# Fitting a nanobody to a DUF779 protein

The target, a DUF779 domain-containing protein from Actinomycetes, presents a mixed surface, with acidic side chains lying among valines, prolines and a phenylalanine. A binder has to cover the nonpolar patches while accommodating carboxylates that are costly to take out of water. All structures and binding outcomes here are computed, and none is measured.

Target sequence: MDPRPLTPRERAVLDALLDSTDGTLRSQAAGVRVVGTCGCGCPSIDFEPGYGLGMTVRADAVVRGTPAGLFLYSVKDQRRGEVLGGIEWDSVEDTDPPEFPSPDLLDIPPRR

Starting nanobody: EVQLVESGGGLVQAGGSLRLSCVASGITLGNGLMAWYRQPPGNERDWVATILRDVTGYADSVKGRFTVSRDNAKNTLYLQMNSLEPEDTATYYCWDNQNRIWGQGTLVTVSS

Numbering is sequential along each chain and follows no antibody scheme. Every edit is in the binder, and each mutant is made from the running best, initially the starting nanobody.

## The CDRs around target D60 and D90

Binder T50 touches target P67 and hydrogen-bonds to its backbone, while binder N97 bonds to target D90 and touches V92. Is T50S with N97R an improvement on the running best?

Prediction: No, a large step backward, with no reliable pose. Arginine may be too long for a place where a short amide reaches D90, but either edit could be responsible.

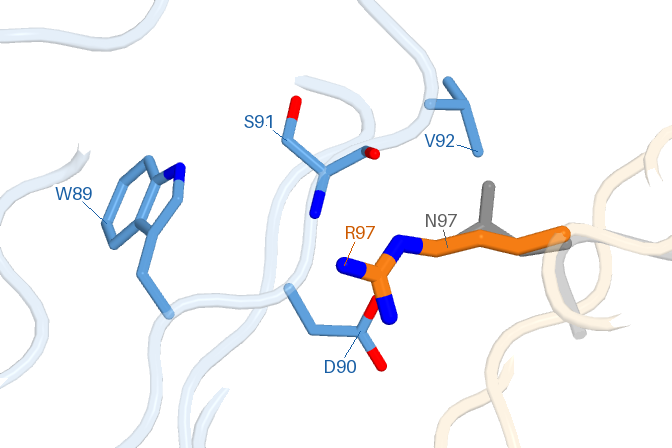
N97R, laid onto the earlier pose near target D90, S91 and V92, with the old side chain gray, the new one orange and target residues blue. Dashes in these pictures mark polar contacts in a single prediction; the description keeps to bonds found in a majority of the models.

Binder L52 rests against target D60 and G69. What would you expect L52F to do to binding strength?

Prediction: Probably weaken it greatly. The model cannot place this mutant with confidence. Leucine lies against a glycine, close to the target's backbone, where a rigid ring may not fit.

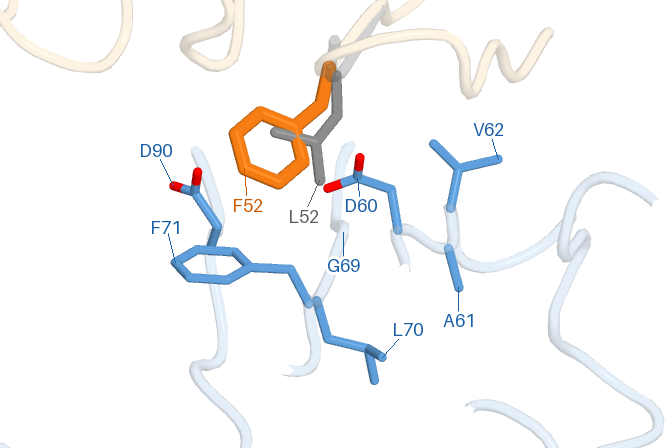
L52F laid onto the earlier pose, near target D60, G69 and F71.

Beside L52, binder V55 touches target D60, V62 and P109. What does L52Y with V55F do to affinity?

Prediction: Lowers it sharply, again without a convincing complex. A ring at 52 may be enough to explain this, so the effect of F55 is unknown.

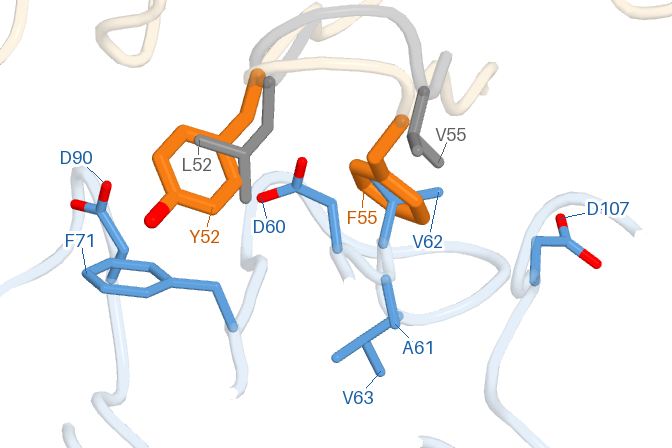
L52Y and V55F laid onto the earlier pose, near target D60, V62 and F71.

Binder L33 lies against target D90, and binder R53 touches target V57 and forms a salt bridge with D60. Is L33F with R53K deleterious to binding?

Prediction: Yes, severely, and the pose is uncertain. Lysine keeps the positive charge, which makes the added bulk at 33 a suspect, though neither edit is tested alone.

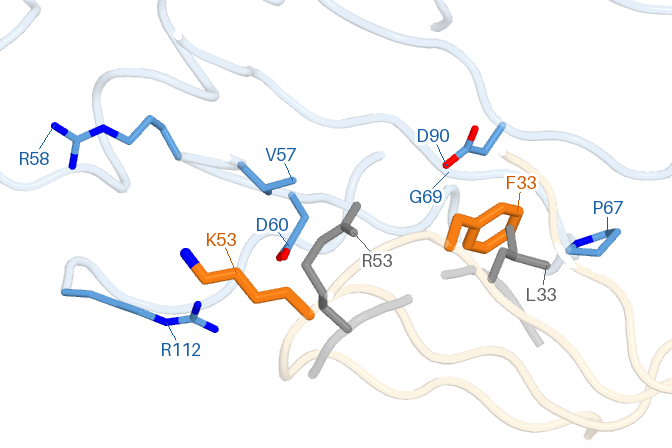
L33F and R53K near target V57, D60 and D90.

Following R53H alone, at that same contact with target V57 and D60, how does the binder compare with the running best?

Prediction: It binds better. H53 exchanges the salt bridge for a hydrogen bond to D60, keeps V57 and reaches target F71, while binder L52 gains target L70. A compact ring seems to suit this partly nonpolar patch better than a long cation. R53H is carried forward.

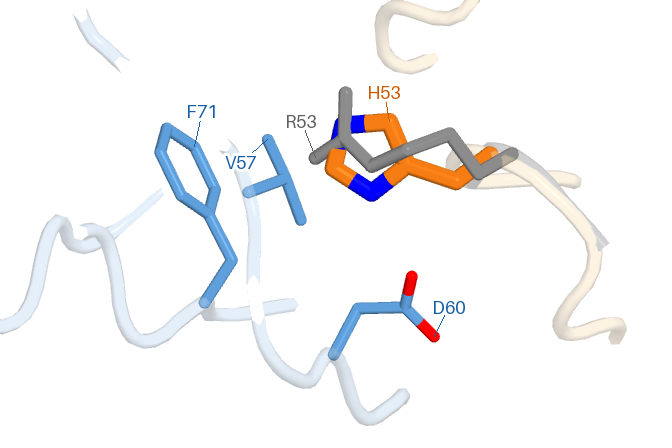
R53H with target V57, D60 and F71.

## CDR3 at target V92 and CDR2 along the D60 strand

Binder W95 sits against target V92. Is W95V an improvement on the running best?

Prediction: Yes, a large one. V95 still touches V92, binder W102 now does too, and binder L52 reaches target F71. Removing the bulky indole probably lets the surfaces settle closer together. W95V is kept.

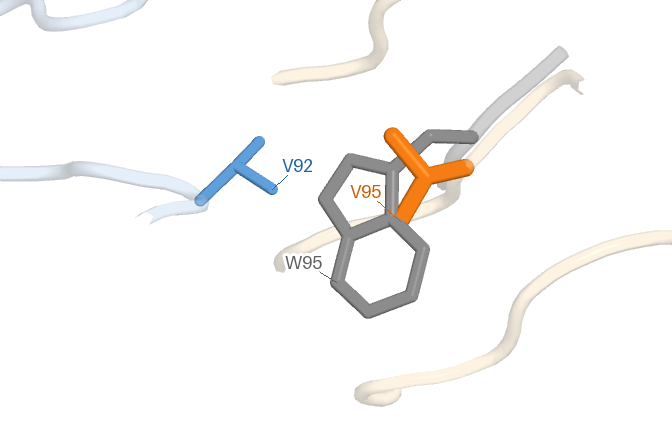
W95V beside target V92.

Binder D54 forms a salt bridge with R112, the target's last residue. What would you expect D54Q to do to binding strength?

Prediction: Probably nothing. Q54 only grazes target D60, R111 and R112. An ion pair with a chain end, likely mobile and wet, may be worth little. D54 stays.

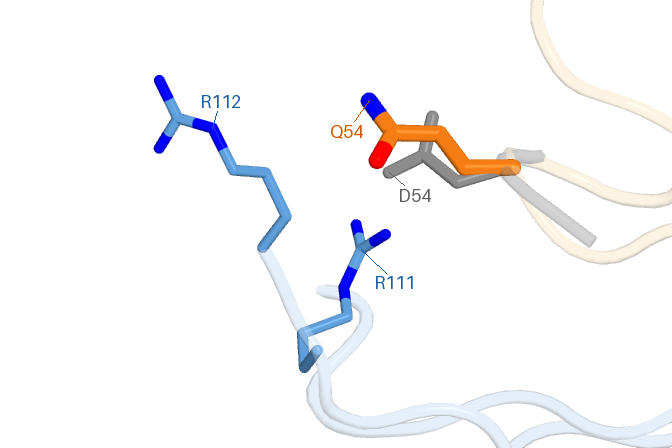
D54Q near target R111 and R112.

Binder H53 touches target V57, D60 and F71 and bonds to D60, while binder V55 contacts target D60, A61, V62 and P109. What does H53F with V55S do to affinity?

Prediction: Raises it. F53 covers the same residues without histidine's hydrogen bond. S55 bonds to D60 and the backbone of D60 and A61, and the binder's backbone at 54 and 55 also bonds to D60. Binder V95 and W102 lose target V92, and T50 loses its bond to target P67. A closer fit of CDR2 along the strand may outweigh these losses. The edits share the credit, and both are kept.

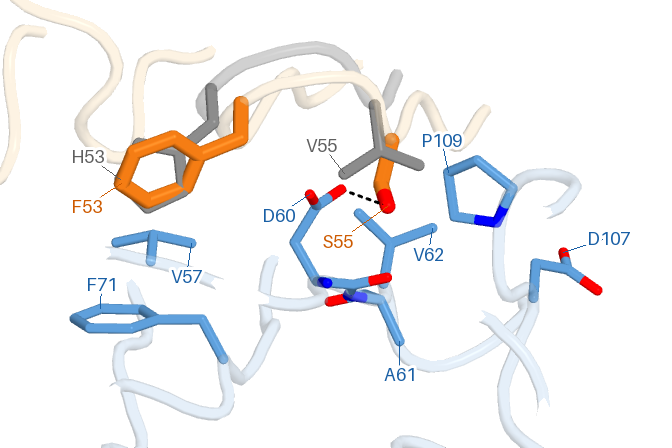
H53F and V55S with target V57, D60, A61, V62 and F71.

Binder S55 now has those bonds to target D60 and A61, and binder N97 bonds to target D90 and the S91 backbone while touching V92. Is S55A with N97D deleterious to binding?

Prediction: Yes, deleterious. A55 keeps the packing and the backbone bond to D60 but lacks the hydroxyl's bonds. D97 loses asparagine's bonds and puts a negative charge beside D90. Repulsion is a plausible cause, although this mutant alone cannot separate the edits.

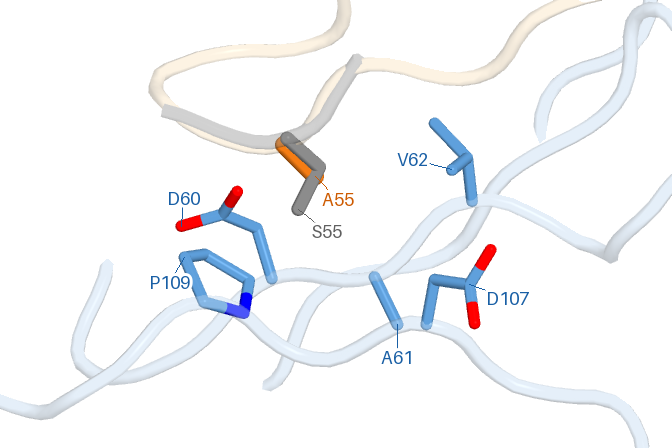
S55A near target D60, A61, V62 and P109.

Binder F53 covers target V57, D60 and F71, and binder D54 bonds to D60 through its backbone, with the like charges close together. Following F53Y with D54E, how does the binder compare with the running best?

Prediction: It binds comparably. Y53 has the same partners, and E54 keeps the backbone bond while reaching target P109 and R112. The essentials, a ring and a backbone bond, seem unchanged. Neither edit is adopted.

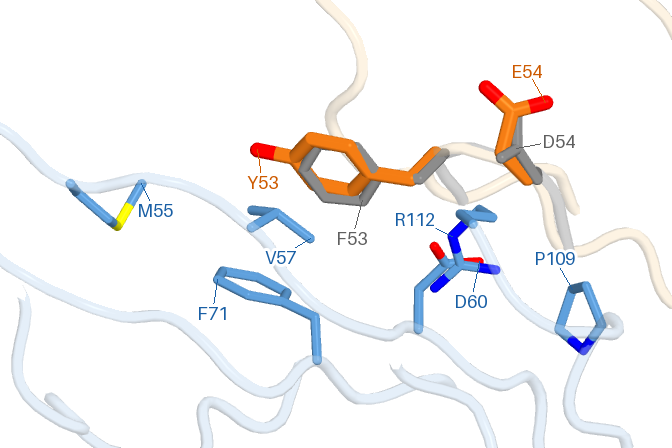
F53Y and D54E with target V57, D60, F71, P109 and R112.

Binder S55 still bonds to target D60 and A61, and N97 to target D90 and S91. Is S55A with N97S an improvement on the running best?

Prediction: Yes, an improvement. A55 keeps its packing and backbone bond, and S97 bonds to D90 and touches V92. Binder L33 gains a backbone bond to D90, and both L33 and binder Y37 reach target P67, though Y37 loses a bond to target E93. This mutant differs from the S55A and N97D pair only at 97, so serine is favored over aspartate there, probably as a neutral partner for D90. Whether alanine itself helps is unresolved. Both edits are kept.

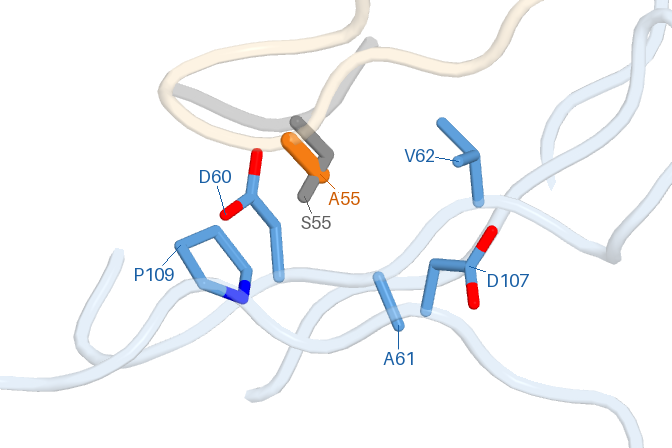
S55A against target D60, A61, V62 and P109.

Binder L52 now fits against target D60, G69, L70 and F71, whereas binder D96 only brushes target V92. What would you expect L52R with D96Y to do to binding strength?

Prediction: Probably weaken it greatly. R52 forms salt bridges with target D60 and D90 but loses G69 and L70, and binder L33 loses P67 and its bond to D90. Y96 remains marginal. Like the rings tried at 52, arginine may be too large, though D96Y could contribute.

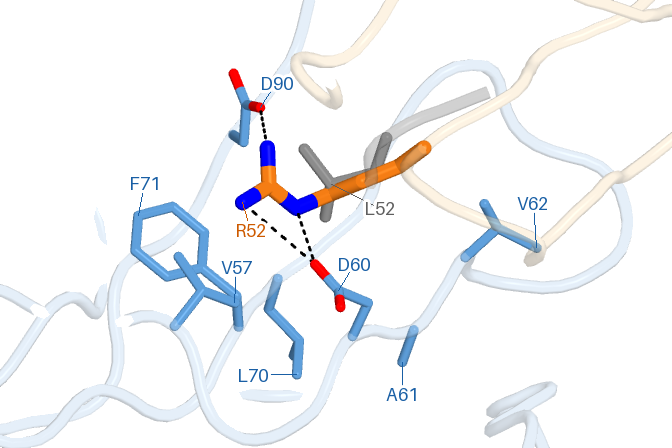
L52R among target D60, L70, F71 and D90.

## The target loops at V92 and P67

Binder R100 touches target V92, bonds to the backbone of S91, V92 and E93, and forms a salt bridge with D94. What does R100K do to affinity?

Prediction: Leaves it about unchanged. K100 keeps only the V92 contact. The lost polar bonds may do little more than replace bonds to water. R100 stays.

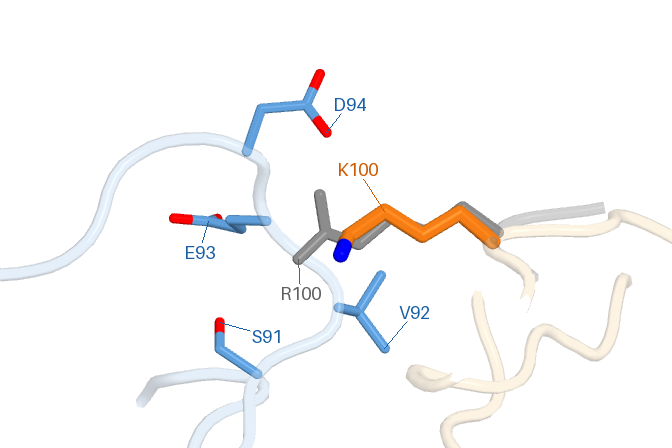
R100K beside target S91, V92, E93 and D94.

Is R100V, at the same contact with target S91 to D94, deleterious to binding?

Prediction: No, it is neutral. V100 touches V92, and binder Y37 regains its bond to target E93. Even the charge appears dispensable, and V92 is the contact common to all the residues tried here. The running best stands.

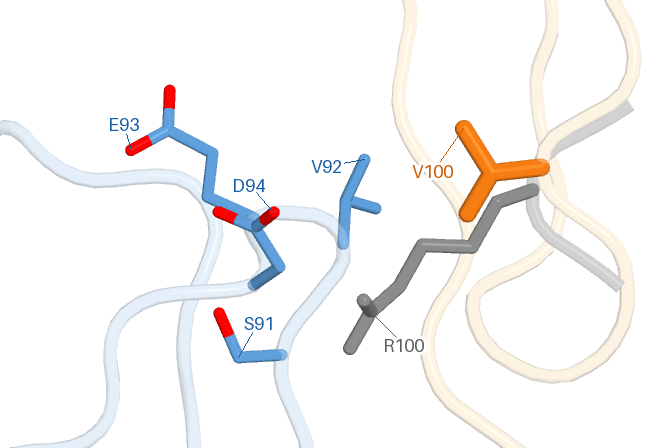
V100 from the edit R100V, beside target S91, V92, E93 and D94.

Binder V95 is back in contact with target V92 in the running best. Following V95I, how does the binder compare?

Prediction: It binds comparably. I95 also touches V92, while binder R100 loses its bond to that residue's backbone. There seems to be room for an extra carbon, but no reward for it. V95 stays.

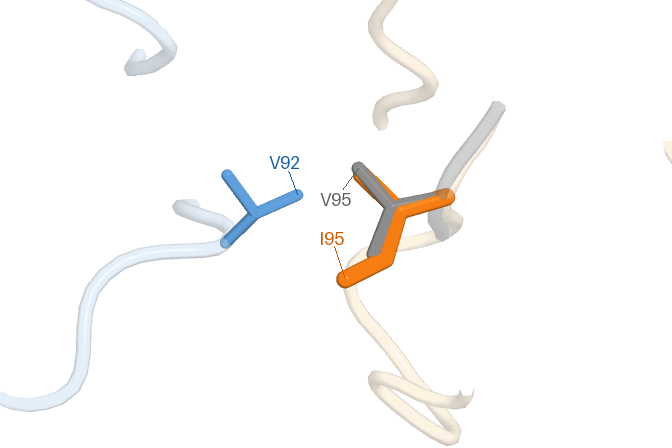
V95I beside target V92.

Binder T50 touches target P67 and now bonds to the T66 backbone. Is T50V an improvement on the running best?

Prediction: No, roughly equal. V50 loses the bond, keeps P67 and adds target V62, while binder Y37 trades P67 for a bond to target E93. Added nonpolar contact may offset the missing hydroxyl. T50 stays.

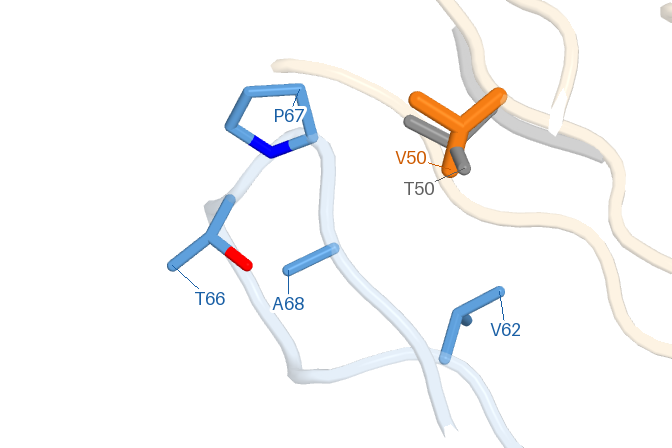
T50V with target V62, T66 and P67.

## What this target wants

The best design overall carries R53F, V55A, W95V and N97S. It is predicted to bind far better than the start, with a confidently modelled interface.

Final nanobody: EVQLVESGGGLVQAGGSLRLSCVASGITLGNGLMAWYRQPPGNERDWVATILFDATGYADSVKGRFTVSRDNAKNTLYLQMNSLEPEDTATYYCVDSQNRIWGQGTLVTVSS

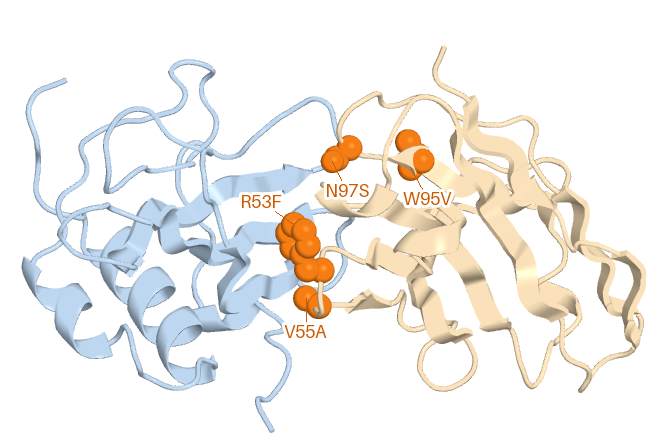
The final complex, with the target pale blue, the binder pale orange and the side chains that differ from the start as orange spheres.

In CDR2, the predictions favor leucine at 52 against target G69, L70 and F71, a ring at 53 over V57 and F71, and a small residue at 55 by A61 and V62. The binder's backbone at 53 to 55 supplies hydrogen bonds to target D60.

In CDR3, they favor a modest aliphatic side chain at 95 against target V92, either valine or isoleucine, and a small neutral hydrogen-bond donor at 97 for D90. Binder L33, Y37, W47 and T50 complete the interface around target P67. Positions 50, 54 and 100 tolerate the single edits tried.

The predictions argue against tryptophan at 95, residues larger than leucine at 52 and a negative charge at 97. Phenylalanine at 33 or 55 and arginine at 97 are suspect, but appear only alongside other edits. Despite the target's acidic surface, close fit seems to count for more in these models than salt bridges.